# Designing a minibinder against a DUF3077 domain-containing protein

The site on this DUF3077 domain-containing protein posed a problem of both shape and charge. Its helices presented a largely nonpolar surface, rich in alanine and glycine, with acidic and basic side chains around the edge. A binder had to cover the greasy middle while accommodating that mixed rim.

Target sequence: MTTPEFPRPQPYRAADDEVPEQTPALDPTAFIATLTRIGKGAAADGQPWPELHPMPGRRVALADADCALAGLRVALEMLLAAERVRQSGPHDEYVGDRVMEGLMMACLALSAQVSARMRPEE

Starting binder, 66 residues: GVFKGISEEKLDIFLAAFQRAPFNQVRDYIRDRRRSGEPPSEEEIEEARSQRRSSMESFAEDLLRA

Co-folded model of the target and the binder:
């Protein structure tokens, strides 16, 4: 995957001196690198948002909405797979009620993020 | 396990969105407090960050045990 030119944000740093060395610099598919690009306004796949010429704050909001919507679709796929196992799959493959509720809560949170990001600033 | 029909790329998309949510929630909290005329202190901001990170980590552990 090729990531265009957007400058990397400085990594989030806790105020304490704990070293965040768990993120190797040479991991090109690194999940953290993708999150960093999304925080700068990239789409969920890390590519620049294709909307031409929105205001910078609007571009970040749309990128956040796209990210949340993409994540919501995957969460629904996971929920569907888990529900099918609950209905007719092997008992030992069922994820359990706690995980099912957590997935539903994630769906609600992600859908709320889409709405919040799509709403114009006052 | 149960999520074997979901590609690694899709799982990464979900995890990226899920881990982004605490940052957005804190940003929304700060914005809402400023709009109400009660901007949060740095201590309130750090508590909000810590609480949301803790909740995210708890769910992620549950999901990985599934």
């Amino acid at each position: 995957m090729t990531t265009p030119e957007f400058p990397r944000p400085q990594p989030y740093r806790a105020a304490d001196d704990e070293v965040p060395e768990q993120t190797p610099a040479l991991d090109p598919t690194a999940f953290i690198a993708t999150l960093t690009r999304i925080g700068k306004g990239a789409a969920a796949d890390g590519q620049p948002w294709p909307e031409l010429h929105p205001m910078p704050g609007r571009r970040v909001a749309l990128a956040d909405a796209d990210c949340a919507l993409a994540g919501l679709r995957v969460a629904l796929e996971m929920l569907l797979a888990a529900e099918r196992v609950r209905q007719s799959g092997p008992h030992d493959e069922y994820v359990g009620d706690r995980v099912m509720e957590g997935l539903m809560m994630a769906c609600l949170a992600l859908s709320a993020q889409v709405s919040a990001r799509m709403r114009p600033e006052e | 396990g149960v999520f074997k029909g979901i590609s690694e790329e899709k799982l990464d998309i979900f995890l990226a969105a899920f881990q982004r949510a605490p940052f957005n929630q804190v940003r929304d909290y700060i914005r809402d407090r400023r709009r109400s005329g009660e901007p949060p202190s740095e201590e309130e901001i750090e508590e909000a960050r810590s609480q949301r990170r803790s909740s995210m980590e708890s769910f992620a552990e549950d999901l990985l045990r599934a």

All structures and binding effects here were computed, and no binder was made or tested.

The starting binder met the target with an N-terminal loop, two helices and its C-terminal residue. Each candidate was built on the baseline, meaning the best design up to that point, and compared with it. All edits were to the binder.

## 1. I6Y+F59H

According to the structural model, I6Y+F59H greatly decreased binding. In the baseline, the binder's loop residue Ile6 lay against target Glu77 and Met78, while Phe59 in helix 2 covered target Gly102 and Leu103. The candidate could not be placed reliably, so its contacts were unknown. A more polar histidine may have suited that nonpolar patch poorly, but neither edit was isolated.

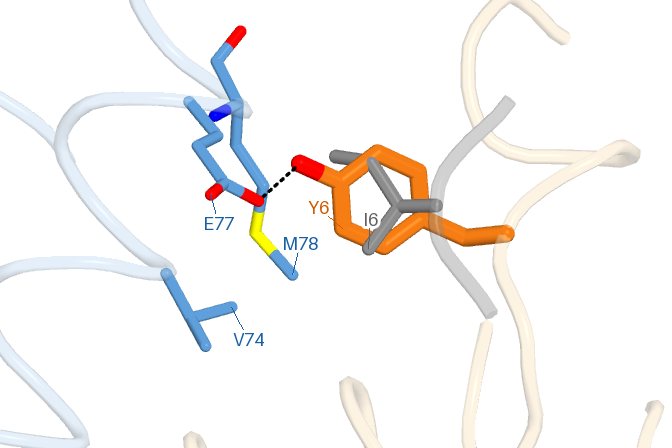
I6Y near target Val74, Glu77 and Met78, with the old side chain in gray, the new one in orange and target residues in blue. These views use one predicted model apiece and draw its polar contacts as dashes; only those that persist from model to model count as bonds in the text.

## 2. D12W+I13S

Versus the baseline, D12W+I13S was probably the weaker binder. In helix 1, Asp12 had no lasting target contact, whereas Ile13 rested on target Ala70. No dependable pose emerged. Serine may have been too small and polar to cover the alanine, although the bulky new tryptophan could also have contributed.

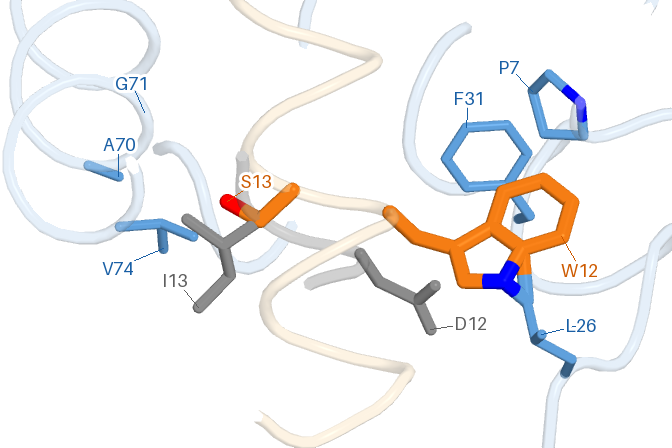
I13S and D12W with target residues including Phe31, Ala70, Gly71 and Val74.

## 3. L15Y+A17L+D28S

With L15Y+A17L+D28S, the prediction left the baseline as much the better binder. Along helix 1, Leu15 had made no regular contact, Ala17 had sat against target Cys67, and Asp28 had formed a salt bridge with target Arg117. The candidate's placement was uncertain. Crowding by Leu17 and loss of the Asp28 charge were both plausible causes.

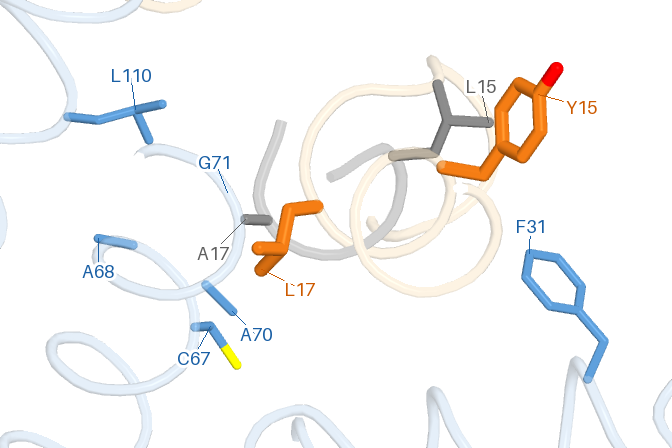
A17L and L15Y with target residues including Cys67, Ala68, Ala70 and Gly71.

## 4. F14M+D62W

Were the binder to take on F14M+D62W, the expected result would be a loss of binding. Phe14 in helix 1 had spanned target Val74, Ala75 and Met78, and Asp62 in helix 2 had touched target Arg98. The model found no convincing arrangement for the candidate. Flexible methionine may have filled the space less well than a flat ring, and tryptophan removed a negative charge beside the arginine.

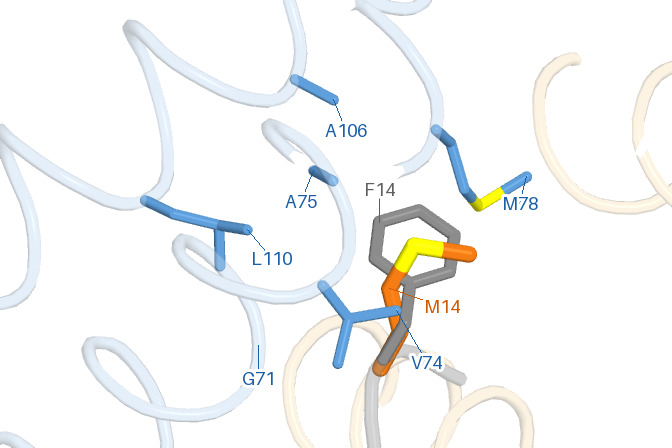
F14M among target Gly71, Val74, Ala75, Met78, Ala106 and Leu110.

## 5. F18Y+S58A+E61R

In the F18Y+S58A+E61R candidate, the modelled hold on the target was stronger. None of the original residues had touched the target consistently. Tyr18 in helix 1 now reached target Ala106, while Ala58 and Arg61 in helix 2 stayed out of the interface. The pose shifted, and binder Arg27 lost its salt bridge with target Asp64.

The tyrosine's added coverage was a possible explanation, but alanine's preference for helices or the charge reversal at position 61 might also have mattered. All three edits entered the baseline.

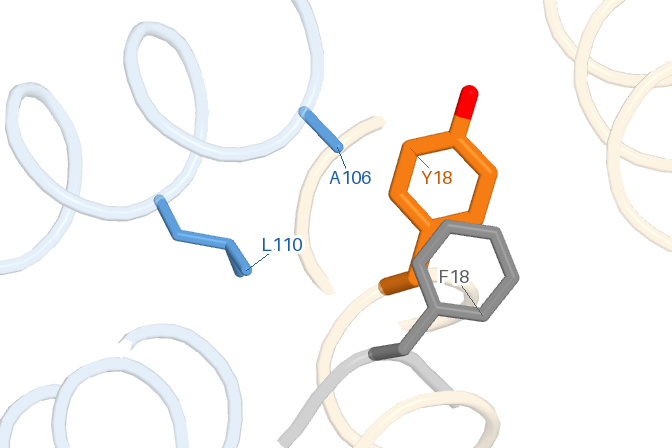
F18Y beside target Ala106 and Leu110.

## 6. I6Y+D12E

The model indicated that I6Y+D12E decreased binding. Where Ile6 had touched target Glu77 and Met78, Tyr6 lay against Val74 and Met78 and hydrogen-bonded to Glu77. Glu12, like the aspartate before it, had no persistent partner. Binder Arg20 gained contact with target Ile38, but binder Lys10 stopped packing against Glu77. The ring may have disturbed its neighbour, and the new hydrogen bond did not bring a net gain.

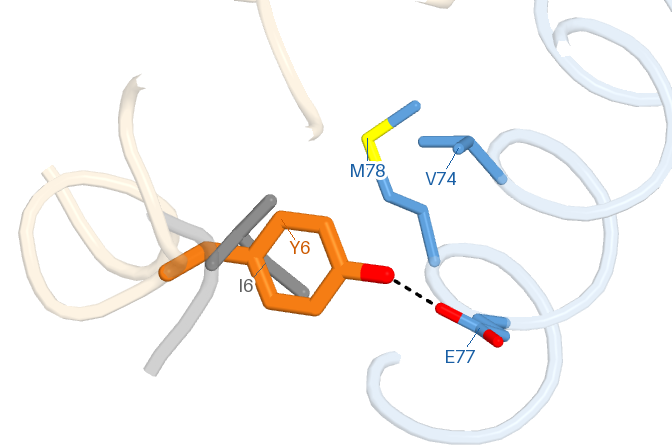
I6Y near target Val74, Glu77 and Met78, with the old binder overlaid on the new pose.

## 7. N24S+S55G

Compared with the baseline, N24S+S55G was probably about as good a binder. Asn24 in helix 1 had hydrogen-bonded to target Asp64 and leaned on target Gln113; the shorter serine kept only the Gln113 contact. In helix 2, Gly55 grazed target Tyr12, where serine had made no stable contact, and binder Arg20 again met target Ile38. The lost hydrogen bond was apparently either minor or offset. Neither edit was kept.

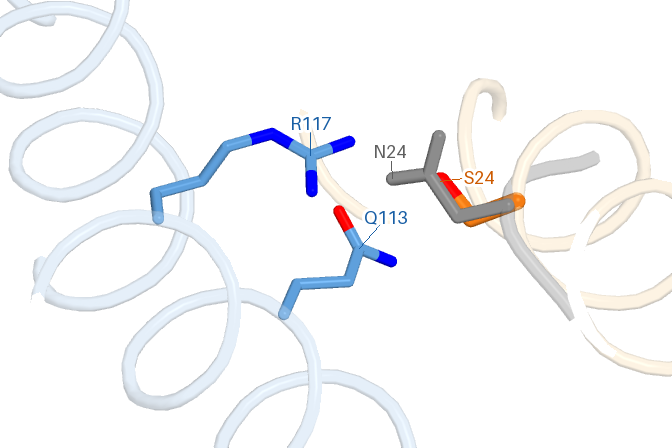
N24S near target Gln113 and Arg117, with the old binder superposed on the new pose.

## 8. K10R+A60S

With K10R+A60S in place, the candidate was predicted to outperform the baseline. Lys10 in helix 1 had rested on target Val74 and Glu77 and formed a salt bridge with the latter. Arg10 kept the Val74 contact and the bridge, though not the packing against Glu77. Position 60 in helix 2 remained clear of the target, and the pose moved again.

Arginine's broad guanidinium group may have paired better with the carboxylate, but the contacts alone did not explain the gain. Both edits were carried forward.

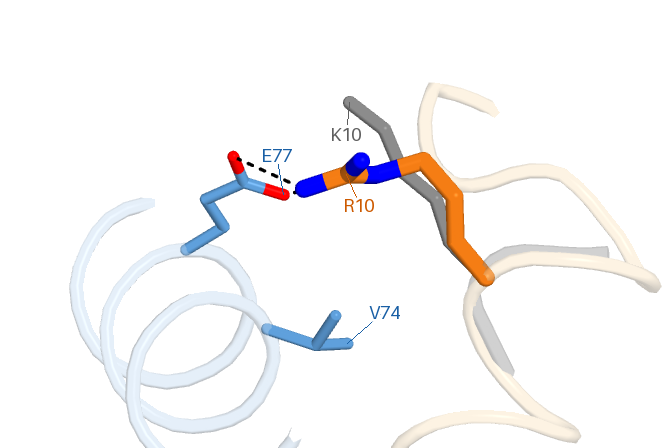
K10R beside target Val74 and Glu77.

## 9. R27M+F59L+L63W

Adopting R27M+F59L+L63W led to a large predicted loss of binding. Met27 in helix 1 removed a positive charge near target Arg117 but found no partner. Leu59 kept the phenylalanine's contacts with target Val99, Gly102 and Leu103. In helix 2, Leu63 had pressed on target Met78, whereas Trp63 only brushed Val99.

Binder Val2 and Phe3 gained target Ala81, and binder Leu64 reached Met78. However, binder Ile6 lost target Glu77, binder Phe14 lost target Leu110, and the salt bridge from binder Asp62 to target Arg98 broke. These scattered changes suggested that tryptophan was too bulky, though the smaller Leu59 could have shared the blame.

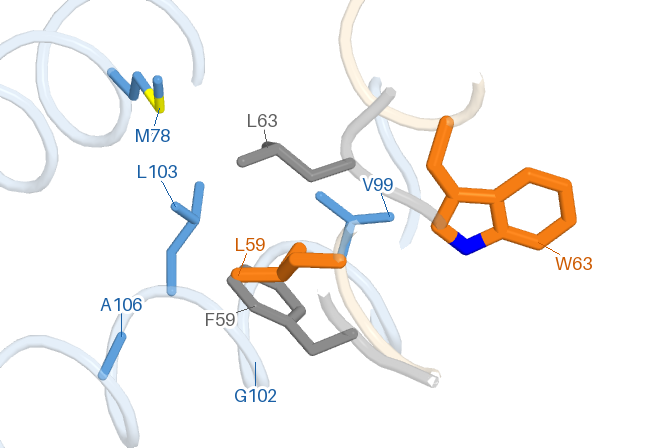
F59L and L63W with target Met78, Val99, Gly102, Leu103 and Ala106.

## 10. I6R+N24D

In the I6R+N24D candidate, the computed grip on the target was far weaker. Arg6 gave up the isoleucine's contacts with target Glu77 and Met78, forming no salt bridge despite its charge. Asn24, by now hydrogen-bonded to target Gln113, became an aspartate that rested on Gln113 and paired with target Arg117.

The pose shifted, and binder Asp28 lost its own bridge to Arg117, while binder Arg31 no longer sat near that like charge. In effect one bridge replaced another, probably leaving the lost packing at position 6 uncompensated.

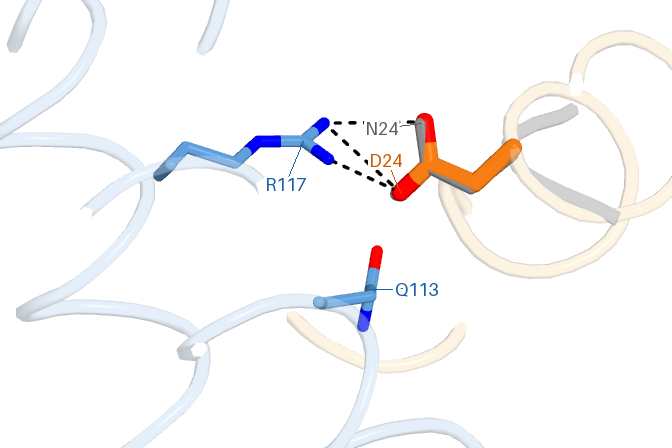
N24D near target Gln113 and Arg117, with the old binder laid over the new pose.

## 11. F14E+D28N

According to the model, F14E+D28N sharply reduced binding. In this baseline, Phe14 touched target Val74, Ala75, Met78, Ala106 and Leu110, and Asp28 paired with target Arg117. No trustworthy pose was obtained. Burying a carboxylate among nonpolar side chains would be costly, and neutral asparagine could not form the salt bridge, so either edit may have done harm.

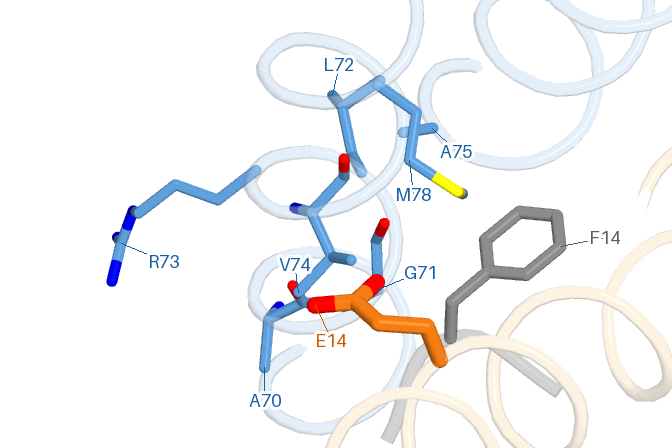
F14E near target residues including Gly71, Val74, Ala75 and Met78, with the candidate overlaid on the earlier design's pose.

## 12. V2Y+D62Q

Against the baseline, V2Y+D62Q was probably a much weaker binder. In the N-terminal loop, Tyr2 touched target Val95 just as valine had. Gln62 lost the aspartate's salt bridge with target Arg98 and made only a glancing contact with Val99. The missing charge was the more evident explanation, although the tyrosine's effect could not be separated from it.

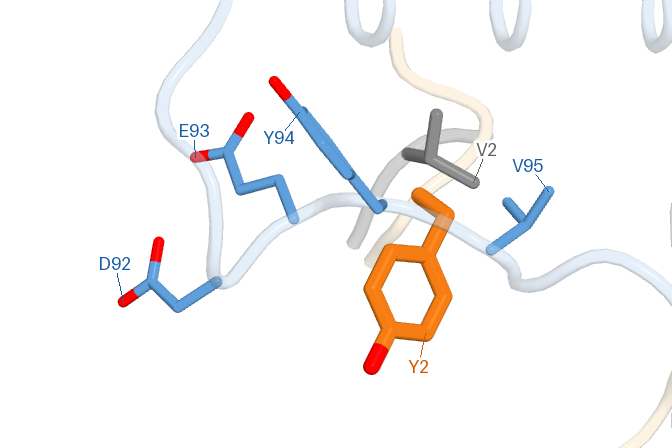
V2Y beside target Asp92, Glu93, Tyr94 and Val95, with the old binder superposed on the new pose.

## 13. E38D+L63I

Given E38D+L63I, the binder was expected to surpass the baseline. Position 38, in the loop between the binder's helices, had no regular target contact before or after. Ile63 kept the leucine's contact with target Met78 and added Leu103, while binder Ala21 came against target Gln113. Branching closer to the backbone may have let a side chain of the same size fit this space better. Both edits joined the baseline, with neither tested alone.

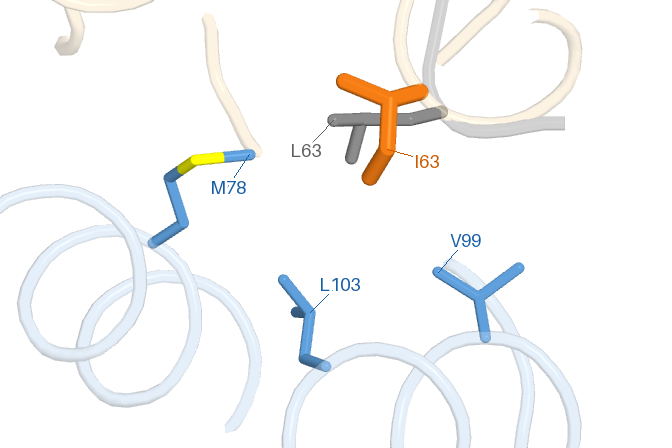
L63I among target Met78, Val99 and Leu103, with the old binder overlaid on the new pose.

## 14. L15Q+F59I

Were L15Q+F59I adopted, the predicted result would be a substantial loss of binding. Position 15 stayed out of the interface. Ile59 kept target Gly102 and gained Met105, but lost the phenylalanine's contacts with Val99 and Leu103. Binder Ala66 gained target Val95, and binder Ala21 lost target Gln113.

Glycine leaves room for a flat ring to lie close to a helix, which may explain why candidates with leucine or isoleucine here both fared poorly. Gln15 might also have weakened the binder's own packing.

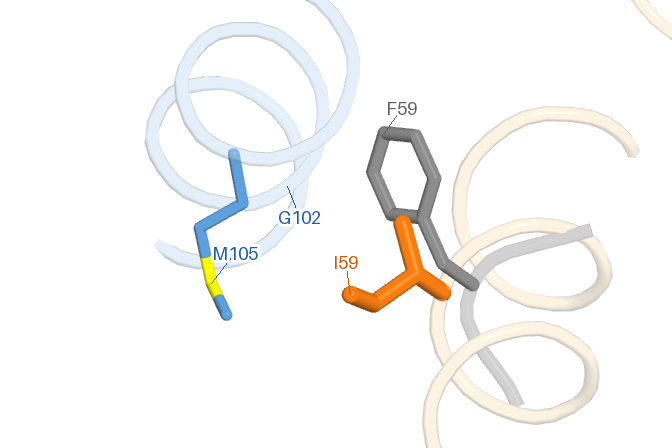
F59I near target Gly102 and Met105, with the old binder laid over the new pose.

## 15. Q51E+E57P

In the Q51E+E57P candidate, the modelled hold was much weaker. Neither helix 2 position had engaged the target. Glu51 still did not, but Pro57 touched target Gly102 and Met105. The binder's Asn24, Arg27 and Leu64 gained packing on target Gln113, a salt bridge to Asp64 and contact with Met78, respectively. Meanwhile its Phe3, Ile13 and Ala21 lost target Leu103, Val74 and Gln113.

Proline lacks the backbone NH needed for helical hydrogen bonding, so it may have distorted helix 2 and unsettled the wider interface.

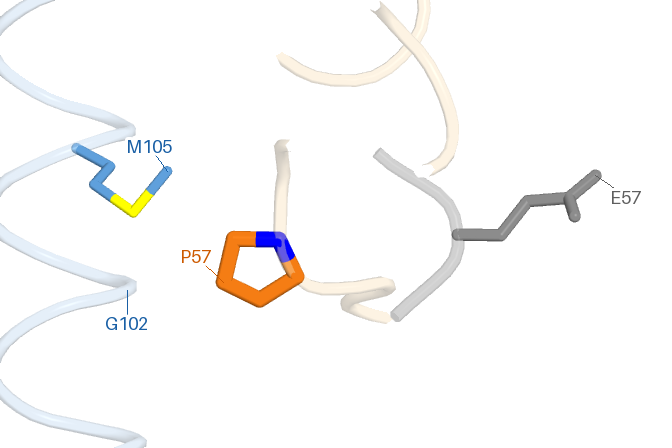
E57P near target Gly102 and Met105, with the old binder superposed on the new pose.

## 16. N24S+R52F

The model predicted that N24S+R52F decreased binding. Ser24 touched target Gln113 but lost the asparagine's hydrogen bond to it. Position 52 in helix 2 had no lasting contact as either residue. The binder's Phe3, Leu11 and Ala21 also lost target Leu103, Met78 and Gln113, respectively. Since N24S had been tolerated in candidate 7, the loss could have reflected either the changed baseline or the accompanying phenylalanine.

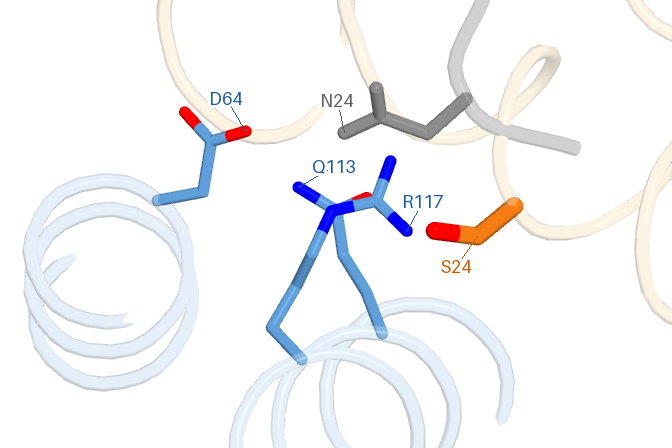
N24S with target Asp64, Gln113 and Arg117.

## The final design

Candidate 13 was the best overall, carrying K10R+F18Y+E38D+S58A+A60S+E61R+L63I. It was predicted to bind far better than the starting design, and its interface was modelled with confidence.

Final sequence: GVFKGISEERLDIFLAAYQRAPFNQVRDYIRDRRRSGDPPSEEEIEEARSQRRSSMEAFSRDILRA

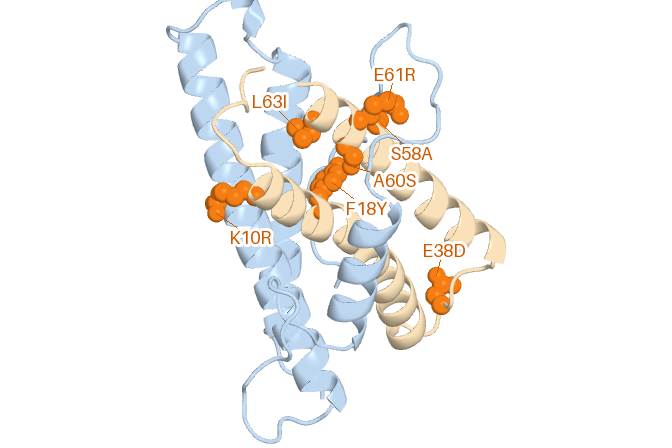
The whole final complex, with the target in pale blue, the binder in pale orange and side chains that differ from the start as orange spheres.

## What the target wanted

The predictions favored close nonpolar coverage of the centre, though paired and triple edits left every single-position preference an inference. The binder's aromatic Phe14 spanned target Val74, Ala75, Met78, Ala106 and Leu110, and its Phe59 lay over Val99, Gly102 and Leu103. Binder Phe3, Ile6, Leu11 and Ile63 surrounded target Met78, with compact aliphatic side chains favored at 6 and 63. Along helix 1, Ile13 covered target Ala70 and Val74, the small Ala17 met Cys67, and Tyr18 reached Ala106.

At the rim, the favored design matched charges: binder Arg10 with target Glu77, Arg20 with Asp64, Asp28 with Arg117, Arg31 and Arg35 with Glu121, and Asp62 with Arg98. Neutral binder Asn24 supplied a hydrogen bond to target Gln113.

The predictions argued against replacing the rings at binder positions 14 and 59, adding bulk at 6, 17 or 63, removing the acids at 28 and 62, or putting proline inside helix 2. A new hydrogen bond or salt bridge was not enough to improve predicted binding when existing packing was lost alongside it.